Designing a minibinder against a CHAD domain-containing protein

The surface our binder covers is a largely helical face of a CHAD domain-containing protein from a Betaproteobacteria bacterium. Its middle is rich in leucine and phenylalanine, with arginines at one end and acidic side chains at the other. The binder, 91 residues long, lays its first and third helices across it.

Target sequence: MTPRERADRAKLILDDPVFAHAFADIREQLVAKLEMCPVGDVEAQHDLTLTLQLLKQLRTQLARYCEEIVLDNAKARQESWLRRAKQSLTT

Starting binder sequence: DKDSNELLAELAEPMFKKLLKYKLKRKGKEGKEDKIIEEYKKEQKEFAPKMPNPSVLLTFQFQFEIDITSSKDITPKTVKKQMDKVEEKIK

Computed backbone of the complex, before any changes:
């Protein structure tokens, strides 16, 4: 998958309200399990916390992929504009 | 769609692999982790394209992670069995 295709797919995922609801539901489920976790069960608390951090990291990385296409589009627009300006000056 | 599921699966694989390795170390299975990790990767490649959208795939992946945390024994067979169970729940 090319960087542009990756950014396009990441944007489709993040902009989908069904994905946003699934993400929130999973987060709420993890928080609820952590709230019900016995104080003495330190390993379960750690596993739930790590899982919650991974959920956040996954969304954060999708957002980083979207940033790549925004930067690339801005650069391509600038280069196209400069190319057209140069062509106008040579006629 | 299939390409969006592939992106999410590729992004999630190293994150869940790291968490699974942590759990295996805690359960005293350091010498067997390679086979268990390879079964995890195989099952993810089989299930990710089958999910109807990235929201269901996200739910599948995190539900598997939540369920395996409470498992007494983690082996290649139990990884496969647990993935099949989570797929059935999500249907």
């Amino acid at each position: 998958m090319t960087p542009r295709e990756r950014a396009d797919r990441a944007k489709l995922i993040l902009d989908d309200p069904v994905f946003a609801h699934a993400f929130a539901d999973i987060r709420e489920q993890l928080v609820a399990k952590l709230e019900m976790c016995p104080v003495g069960d330190v390993e379960a608390q750690h596993d739930l916390t790590l899982t919650l951090q991974l959920l956040k990291q996954l969304r954060t990385q999708l957002a980083r992929y979207c940033e790549e296409i925004v930067l690339d589009n801005a650069k391509a627009r600038q280069e196209s504009w400069l190319r057209r300006a140069k062509q106008s000056l040579t006629t | 769609d299939k390409d969006s599921n592939e992106l999410l699966a590729e992004l999630a694989e190293p994150m869940f692999k790291k968490l699974l390795k942590y759990k295996l170390k805690r359960k005293g299975k350091e010498g067997k982790e390679d086979k268990i990790i390879e079964e995890y990767k195989k099952e993810q490649k089989e299930f990710a394209p089958k999910m109807p959208n990235p929201s269901v795939l996200l739910t599948f992946q995190f539900q598997f992670e939540i369920d395996i945390t409470s498992s007494k024994d983690i082996t290649p067979k139990t990884v496969k069995k647990q993935m099949d169970k989570v797929e059935e729940k999500i249907k």

Nothing here is measured: the structures are predicted, and every effect rests on a computed assessment of the interface. Mutations are always in the binder, and each candidate is compared with the parent, the best design so far.

1. Q: Binder D3 forms a salt bridge with target R9, and binder L19 lies against target L50 and L54. Is D3Q/L19F something we'd regret ordering? A: No, it improves predicted binding, and it becomes the parent. Q3 hydrogen-bonds to target R9, the new phenylalanine meets target D47 and L50, and binder K23 and K27 gain salt bridges with target D47 and E43. The larger ring may settle this end of the helix, but either mutation could be responsible.

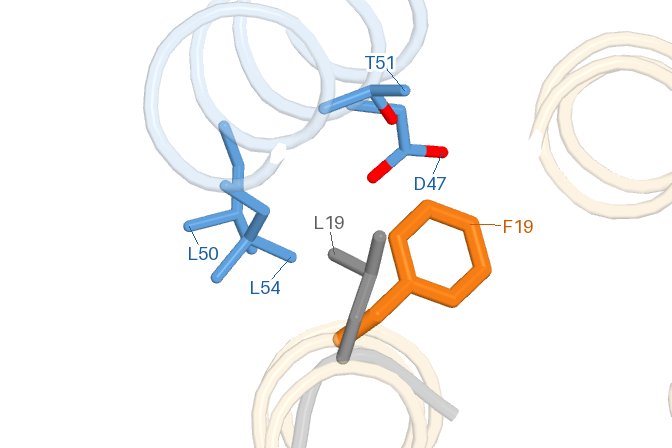
L19F beside target D47, L50, T51 and L54, with the old side chain gray, the new one orange and target residues blue. These views use one predicted model apiece and draw its polar contacts as dashes; some don't hold up in repeat predictions, and the text doesn't count them.

2. Q: Binder R26 touches target E43, while binder L58 nestles among target F19, A22, F23, I26 and L58. Is predicted binding lower or higher after R26L/L58I? A: Much lower. L26 touches target H46 instead, and I58 keeps only target F19 and I26. Isoleucine branches close to the backbone and may fit this hollow poorly; removing a positive charge beside acidic residues could also cost.

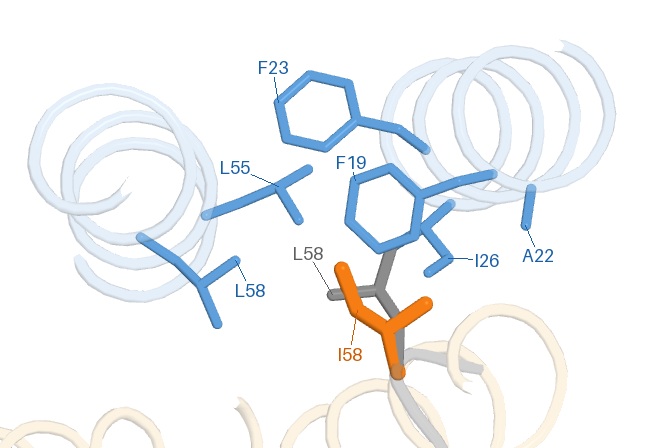
L58I with target F19, A22, F23, I26, L55 and L58.

3. Q: Binder Y22 rests on target H46 and L50, and binder T69 on target D47. Does Y22D/T69S help or hurt? A: It helps in the prediction, and both mutations carry forward. D22 keeps the tyrosine's partners and adds a hydrogen bond to target H46, while S69 still touches target D47. That bond may outweigh having aspartate near the like-charged D47, though the serine's share is unknown.

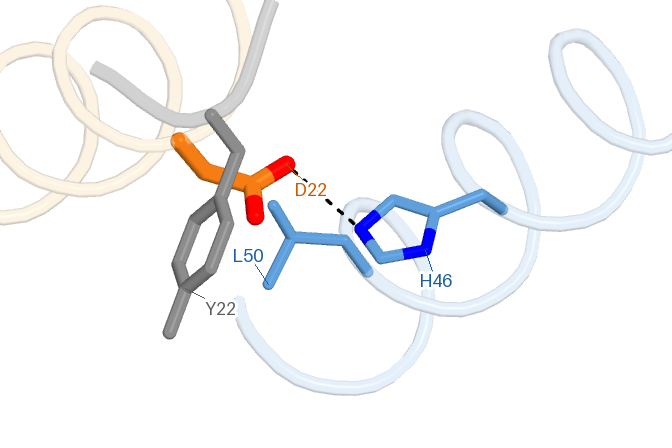
Y22D with target H46 and L50.

4. Q: Binder Q63 only grazes target Q29. After Q63K, is the binder predicted to attach better? A: No, about as before, so the parent stays. Lysine makes just as little contact, suggesting that this position is peripheral.

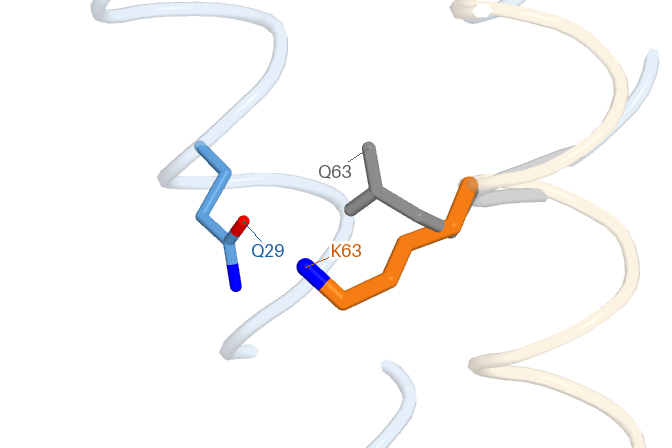
Q63K near target Q29.

5. Q: Binder L7 sits against target R6, R9, A10 and Y65; binder R26 pairs with target E43 and D47 and leans on H46. Would we regret ordering L7I/R26M? A: Probably; predicted binding gets far worse. I7 retains only target R6 and Y65. M26 touches target E43 and H46 but cannot form salt bridges, and binder D22 loses its hydrogen bond. Both poorer packing and lost charge pairing are plausible causes.

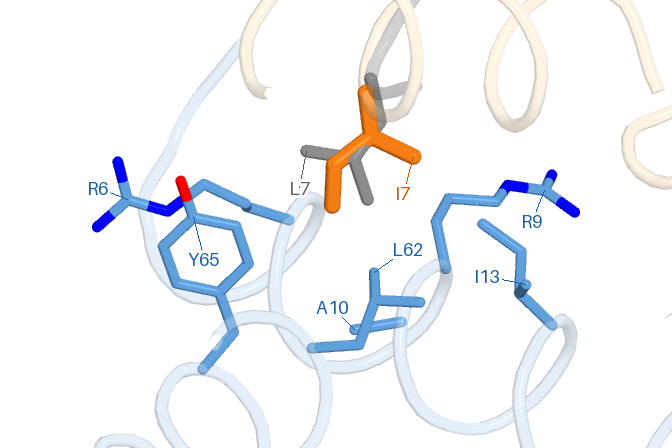
L7I with target R6, R9, A10 and Y65.

6. Q: Binder M15 spans target L54, Q57 and L58. Does M15A leave predicted binding lower or higher? A: Far lower, and the binder can no longer be placed with confidence. This mutation comes alone, so the loss belongs to position 15. Alanine presumably leaves a gap where methionine's long, flexible side chain covers the target leucines.

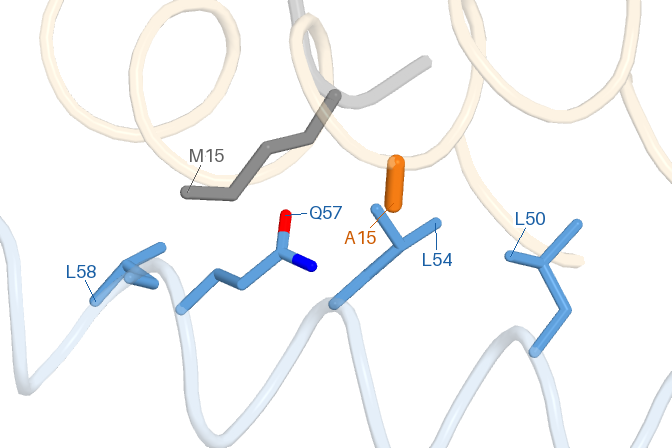
M15A laid onto the parent's pose, with target L54, Q57 and L58.

7. Q: Binder D1 makes a salt bridge with target R9, and binder F62 covers target I26, T51, L54 and L55. Does D1Y/F62L help or hurt? A: It hurts the prediction badly. Y1 finds no stable partner, and the new leucine reaches only target I26. It seems too small to replace the ring, although the missing salt bridge may contribute.

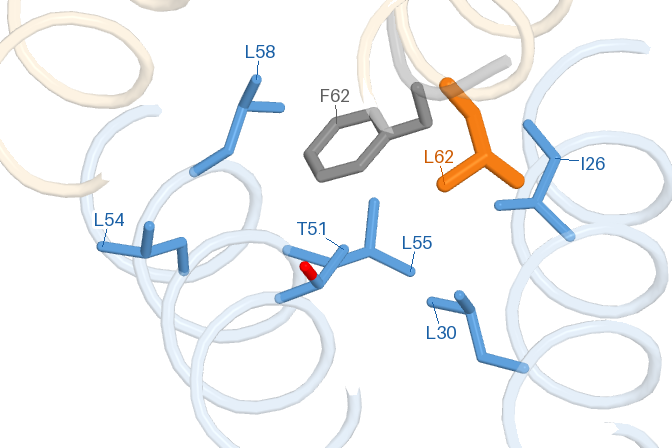
F62L with target I26, T51, L54 and L55.

8. Q: Binder K23 is paired with target D47. Can you say whether K23R makes the binder attach better? A: No better; the prediction is about the same, and we keep the parent. Arginine preserves the salt bridge, so either positive side chain appears to serve.

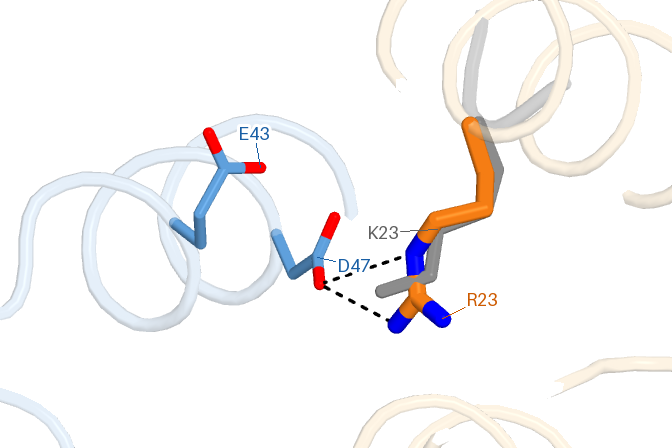
K23R with target E43 and D47.

9. Q: Binder M15 lies over target L54, Q57 and L58, whereas binder K91 has no consistent contact. Is M15K/K91I an order we'd regret? A: Probably; modelled binding is much worse, and no reliable pose emerges. Lysine has roughly methionine's length but brings a charge to a greasy patch. Given the alanine result, position 15 is the likelier culprit, though K91I is not tested alone.

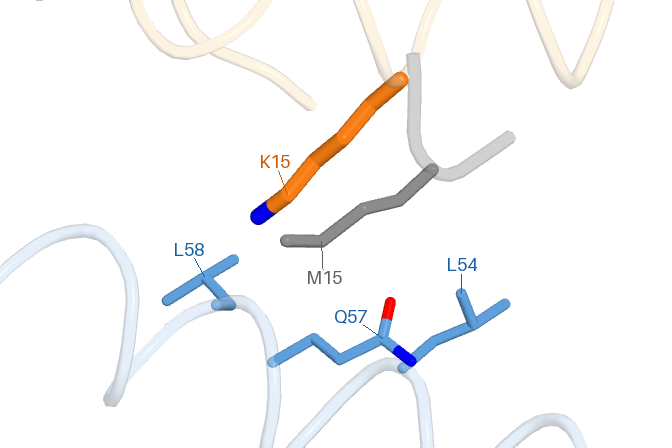
M15K laid onto the parent's pose, with target L54, Q57 and L58.

10. Q: Binder L7 contacts target R6, R9, A10 and Y65, and binder L11 contacts target L58, Q61, L62 and Y65. Is predicted binding lower or higher with L7V/L11N? A: Much lower, with the binder's placement uncertain. Valine is shorter and asparagine is polar, so together they probably weaken the first helix's hydrophobic face.

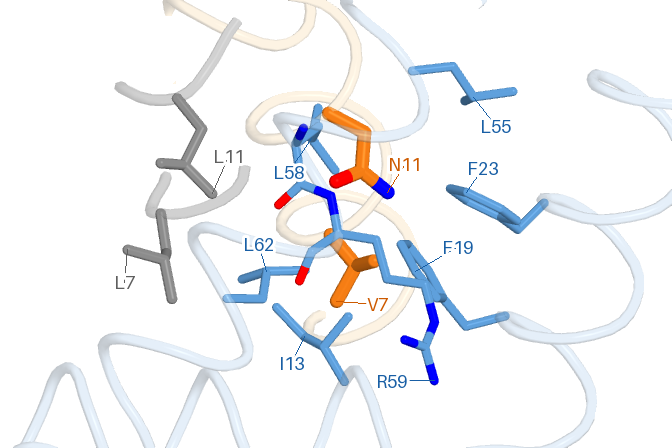
L7V/L11N laid onto the parent's pose, with target I13, F19, L58 and L62.

11. Q: Binder L8 touches target F19 and L58, and binder F62 touches target I26, T51, L54 and L55. Does L8G/F62S help or hurt? A: It hurts greatly, and the prediction offers no trustworthy arrangement of the complex. Both contacting helices lose hydrophobic bulk, and glycine may also loosen its helix. We cannot apportion the damage.

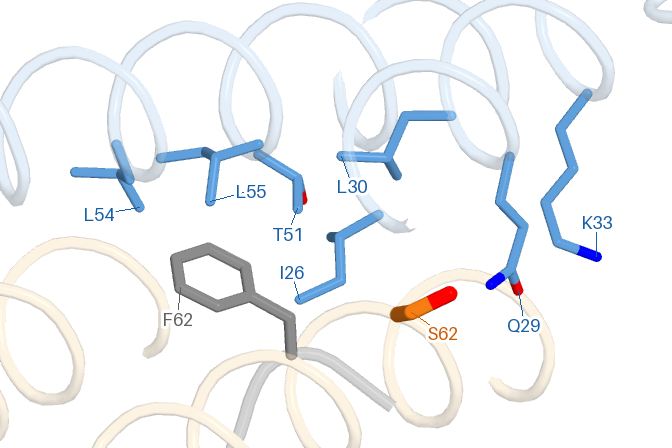
F62S laid onto the parent's pose, with target I26, T51, L54 and L55.

12. Q: Again binder L8 meets target F19 and L58, and binder R26 forms salt bridges with target E43 and D47. Does the binder attach better after L8K/R26Q? A: No, it is predicted to attach far less well, and its position is in doubt. A charge arrives in a hydrophobic region while another leaves an acidic one, and either could explain the result.

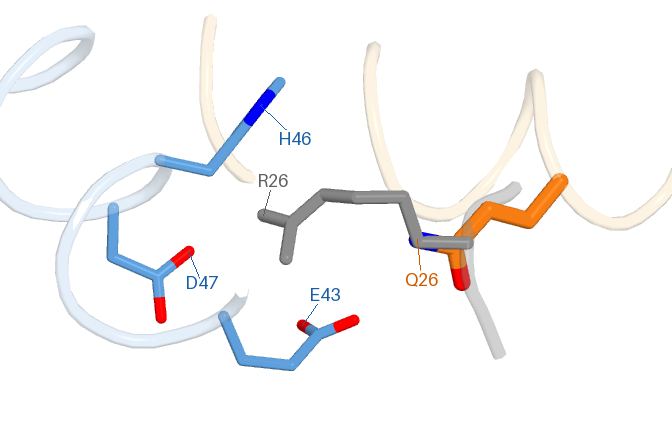
R26Q laid onto the parent's pose, with target E43, H46 and D47.

13. Q: Binder L58 fits against target F19, F23, I26 and L58, next to binder F62 on target I26, T51, L54 and L55. Would we regret the swap L58F/F62L? A: Probably; predicted binding drops sharply. F58 adds target A22 and L55, but the leucine at 62 holds only target I26 and L55. Binder M15 also loses target Q57, and binder P54 loses target F19. The composition is unchanged, so where the bulk sits seems to matter.

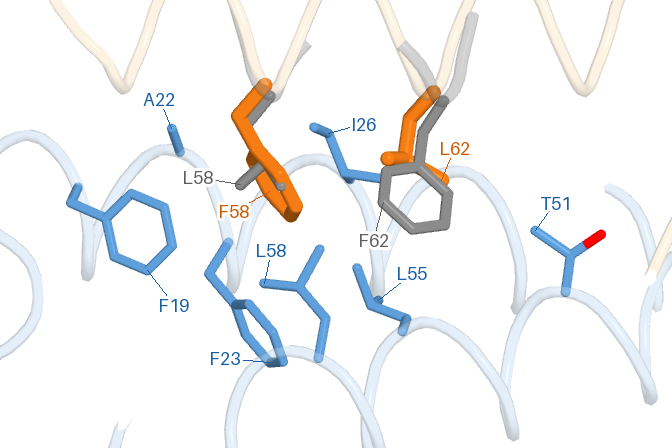
L58F/F62L with target F19, A22, F23, I26, T51, L55 and L58.

14. Q: Binder Q3 hydrogen-bonds to target R9, and binder F62 lies on target I26, T51, L54 and L55. Is modelled binding lower or higher after Q3D/F62R? A: Lower. D3 restores the original salt bridge, while R62 keeps target I26 and L55 but loses T51 and L54. Arginine's long stem may partly stand in for the ring. The decline is milder than in the other candidates altering F62, but their accompanying mutations differ.

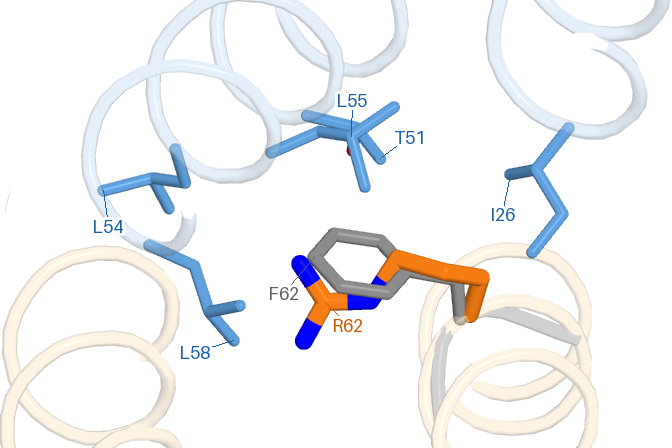
F62R with target I26, T51, L54, L55 and L58.

15. Q: Binder L58 engages target F19, F23, I26 and L58, and binder E65 just brushes target T51 and L54. Does L58H/E65D help or hurt? A: It hurts predicted binding severely. Neither new residue keeps a stable contact, and the binder shifts, bringing its V56 and L57 onto the target while its P54 pulls away. Polar histidine probably suits the hydrophobic hollow poorly, though E65D may play a part.

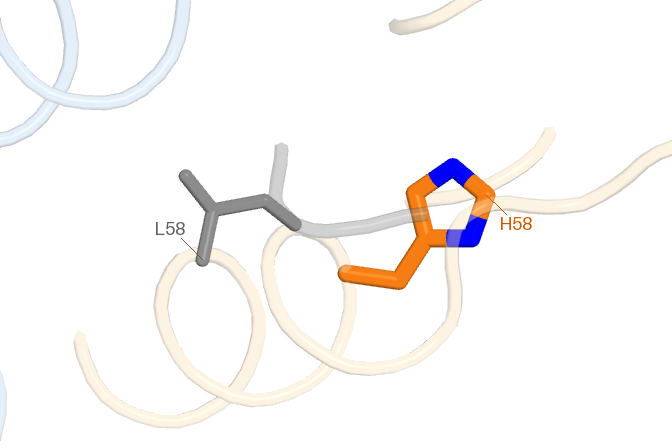
L58H, with the old binder laid onto the new pose and no target residue near enough to draw.

16. Q: Binder Q3 both rests against target R9 and hydrogen-bonds to it. Is attachment expected to be better with Q3E? A: No, about as before, and the parent stands. Glutamate still lies against target R9, with neither the hydrogen bond nor a salt bridge. That bond therefore looks dispensable.

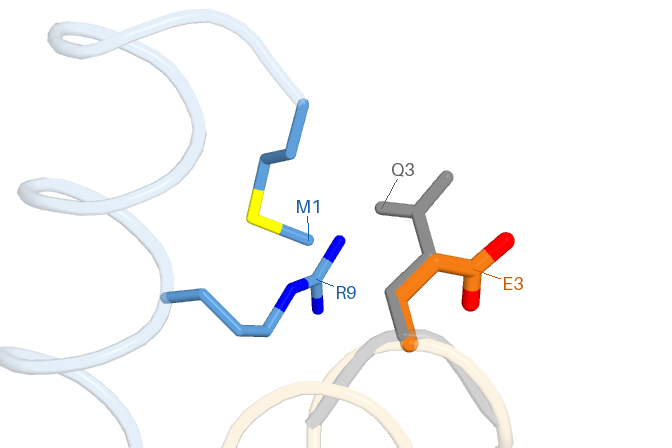
Q3E with target M1 and R9.

17. Q: Binder L7 touches target R6, R9, A10 and Y65, and binder D22 hydrogen-bonds to target H46. Is L7F/D22N something we'd regret ordering? A: Not really; predicted binding is essentially unchanged, so the parent remains. F7 reaches further, to target M1, I13 and L62, and N22 keeps the hydrogen bond without a charge near target D47. However, binder L8 and S55 lose their contacts with target F19, so gains and losses may cancel.

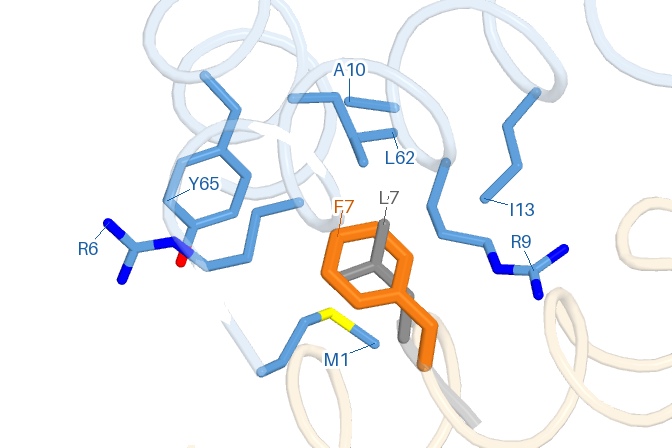
L7F with target M1, R6, R9, A10, I13, L62 and Y65.

18. Q: Binder E65 makes only glancing contact with target T51 and L54. Is predicted binding lower or higher after E65L? A: Higher, and this candidate becomes the parent. Leucine settles against target T51. With no other mutation involved, the gain belongs here, probably because a nonpolar side chain suits the border of the hydrophobic patch better than a carboxylate does.

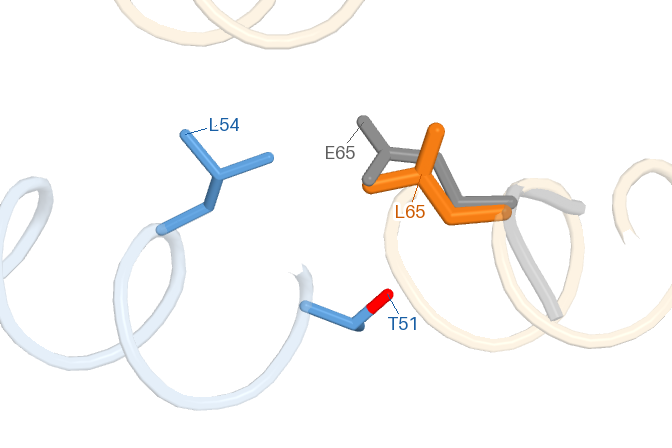
E65L with target T51 and L54.

The best design overall carries D3Q/L19F/Y22D/E65L/T69S. It is predicted to bind far better than the starting design, and its interface is modelled with confidence.

Final binder sequence: DKQSNELLAELAEPMFKKFLKDKLKRKGKEGKEDKIIEEYKKEQKEFAPKMPNPSVLLTFQFQFLIDISSSKDITPKTVKKQMDKVEEKIK

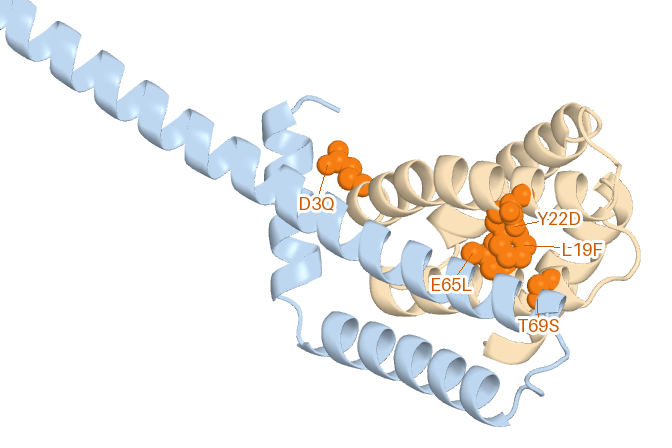
The whole final complex, with the target pale blue, the binder pale orange and side chains that differ from the start as orange spheres.

So what does this target want? The predictions favor well-fitted hydrophobic side chains across its middle. Binder M15, over target L54 and L58, has the most direct evidence. Paired mutations also support keeping binder L58 against target F19, F23 and I26, binder F62 over target I26, T51, L54 and L55, and leucines at binder positions 8 and 11. Leucine at binder position 65 extends this packing, and phenylalanine at 19 belongs to an improving pair. Binder position 7 appears to accept leucine or phenylalanine, whereas candidates with isoleucine or valine there fare poorly.

At the acidic end, the predictions favor arginine at binder position 26 and lysine or arginine at 23, facing target E43 and D47, with a small hydrogen-bonding residue at 22 for target H46. Binder positions 3 and 63 look more forgiving. They argue against shrinking the central side chains, putting polar or charged groups among the target's leucines, or removing the positive charge at binder position 26, and they give no reason to assume that added contacts alone make a better design.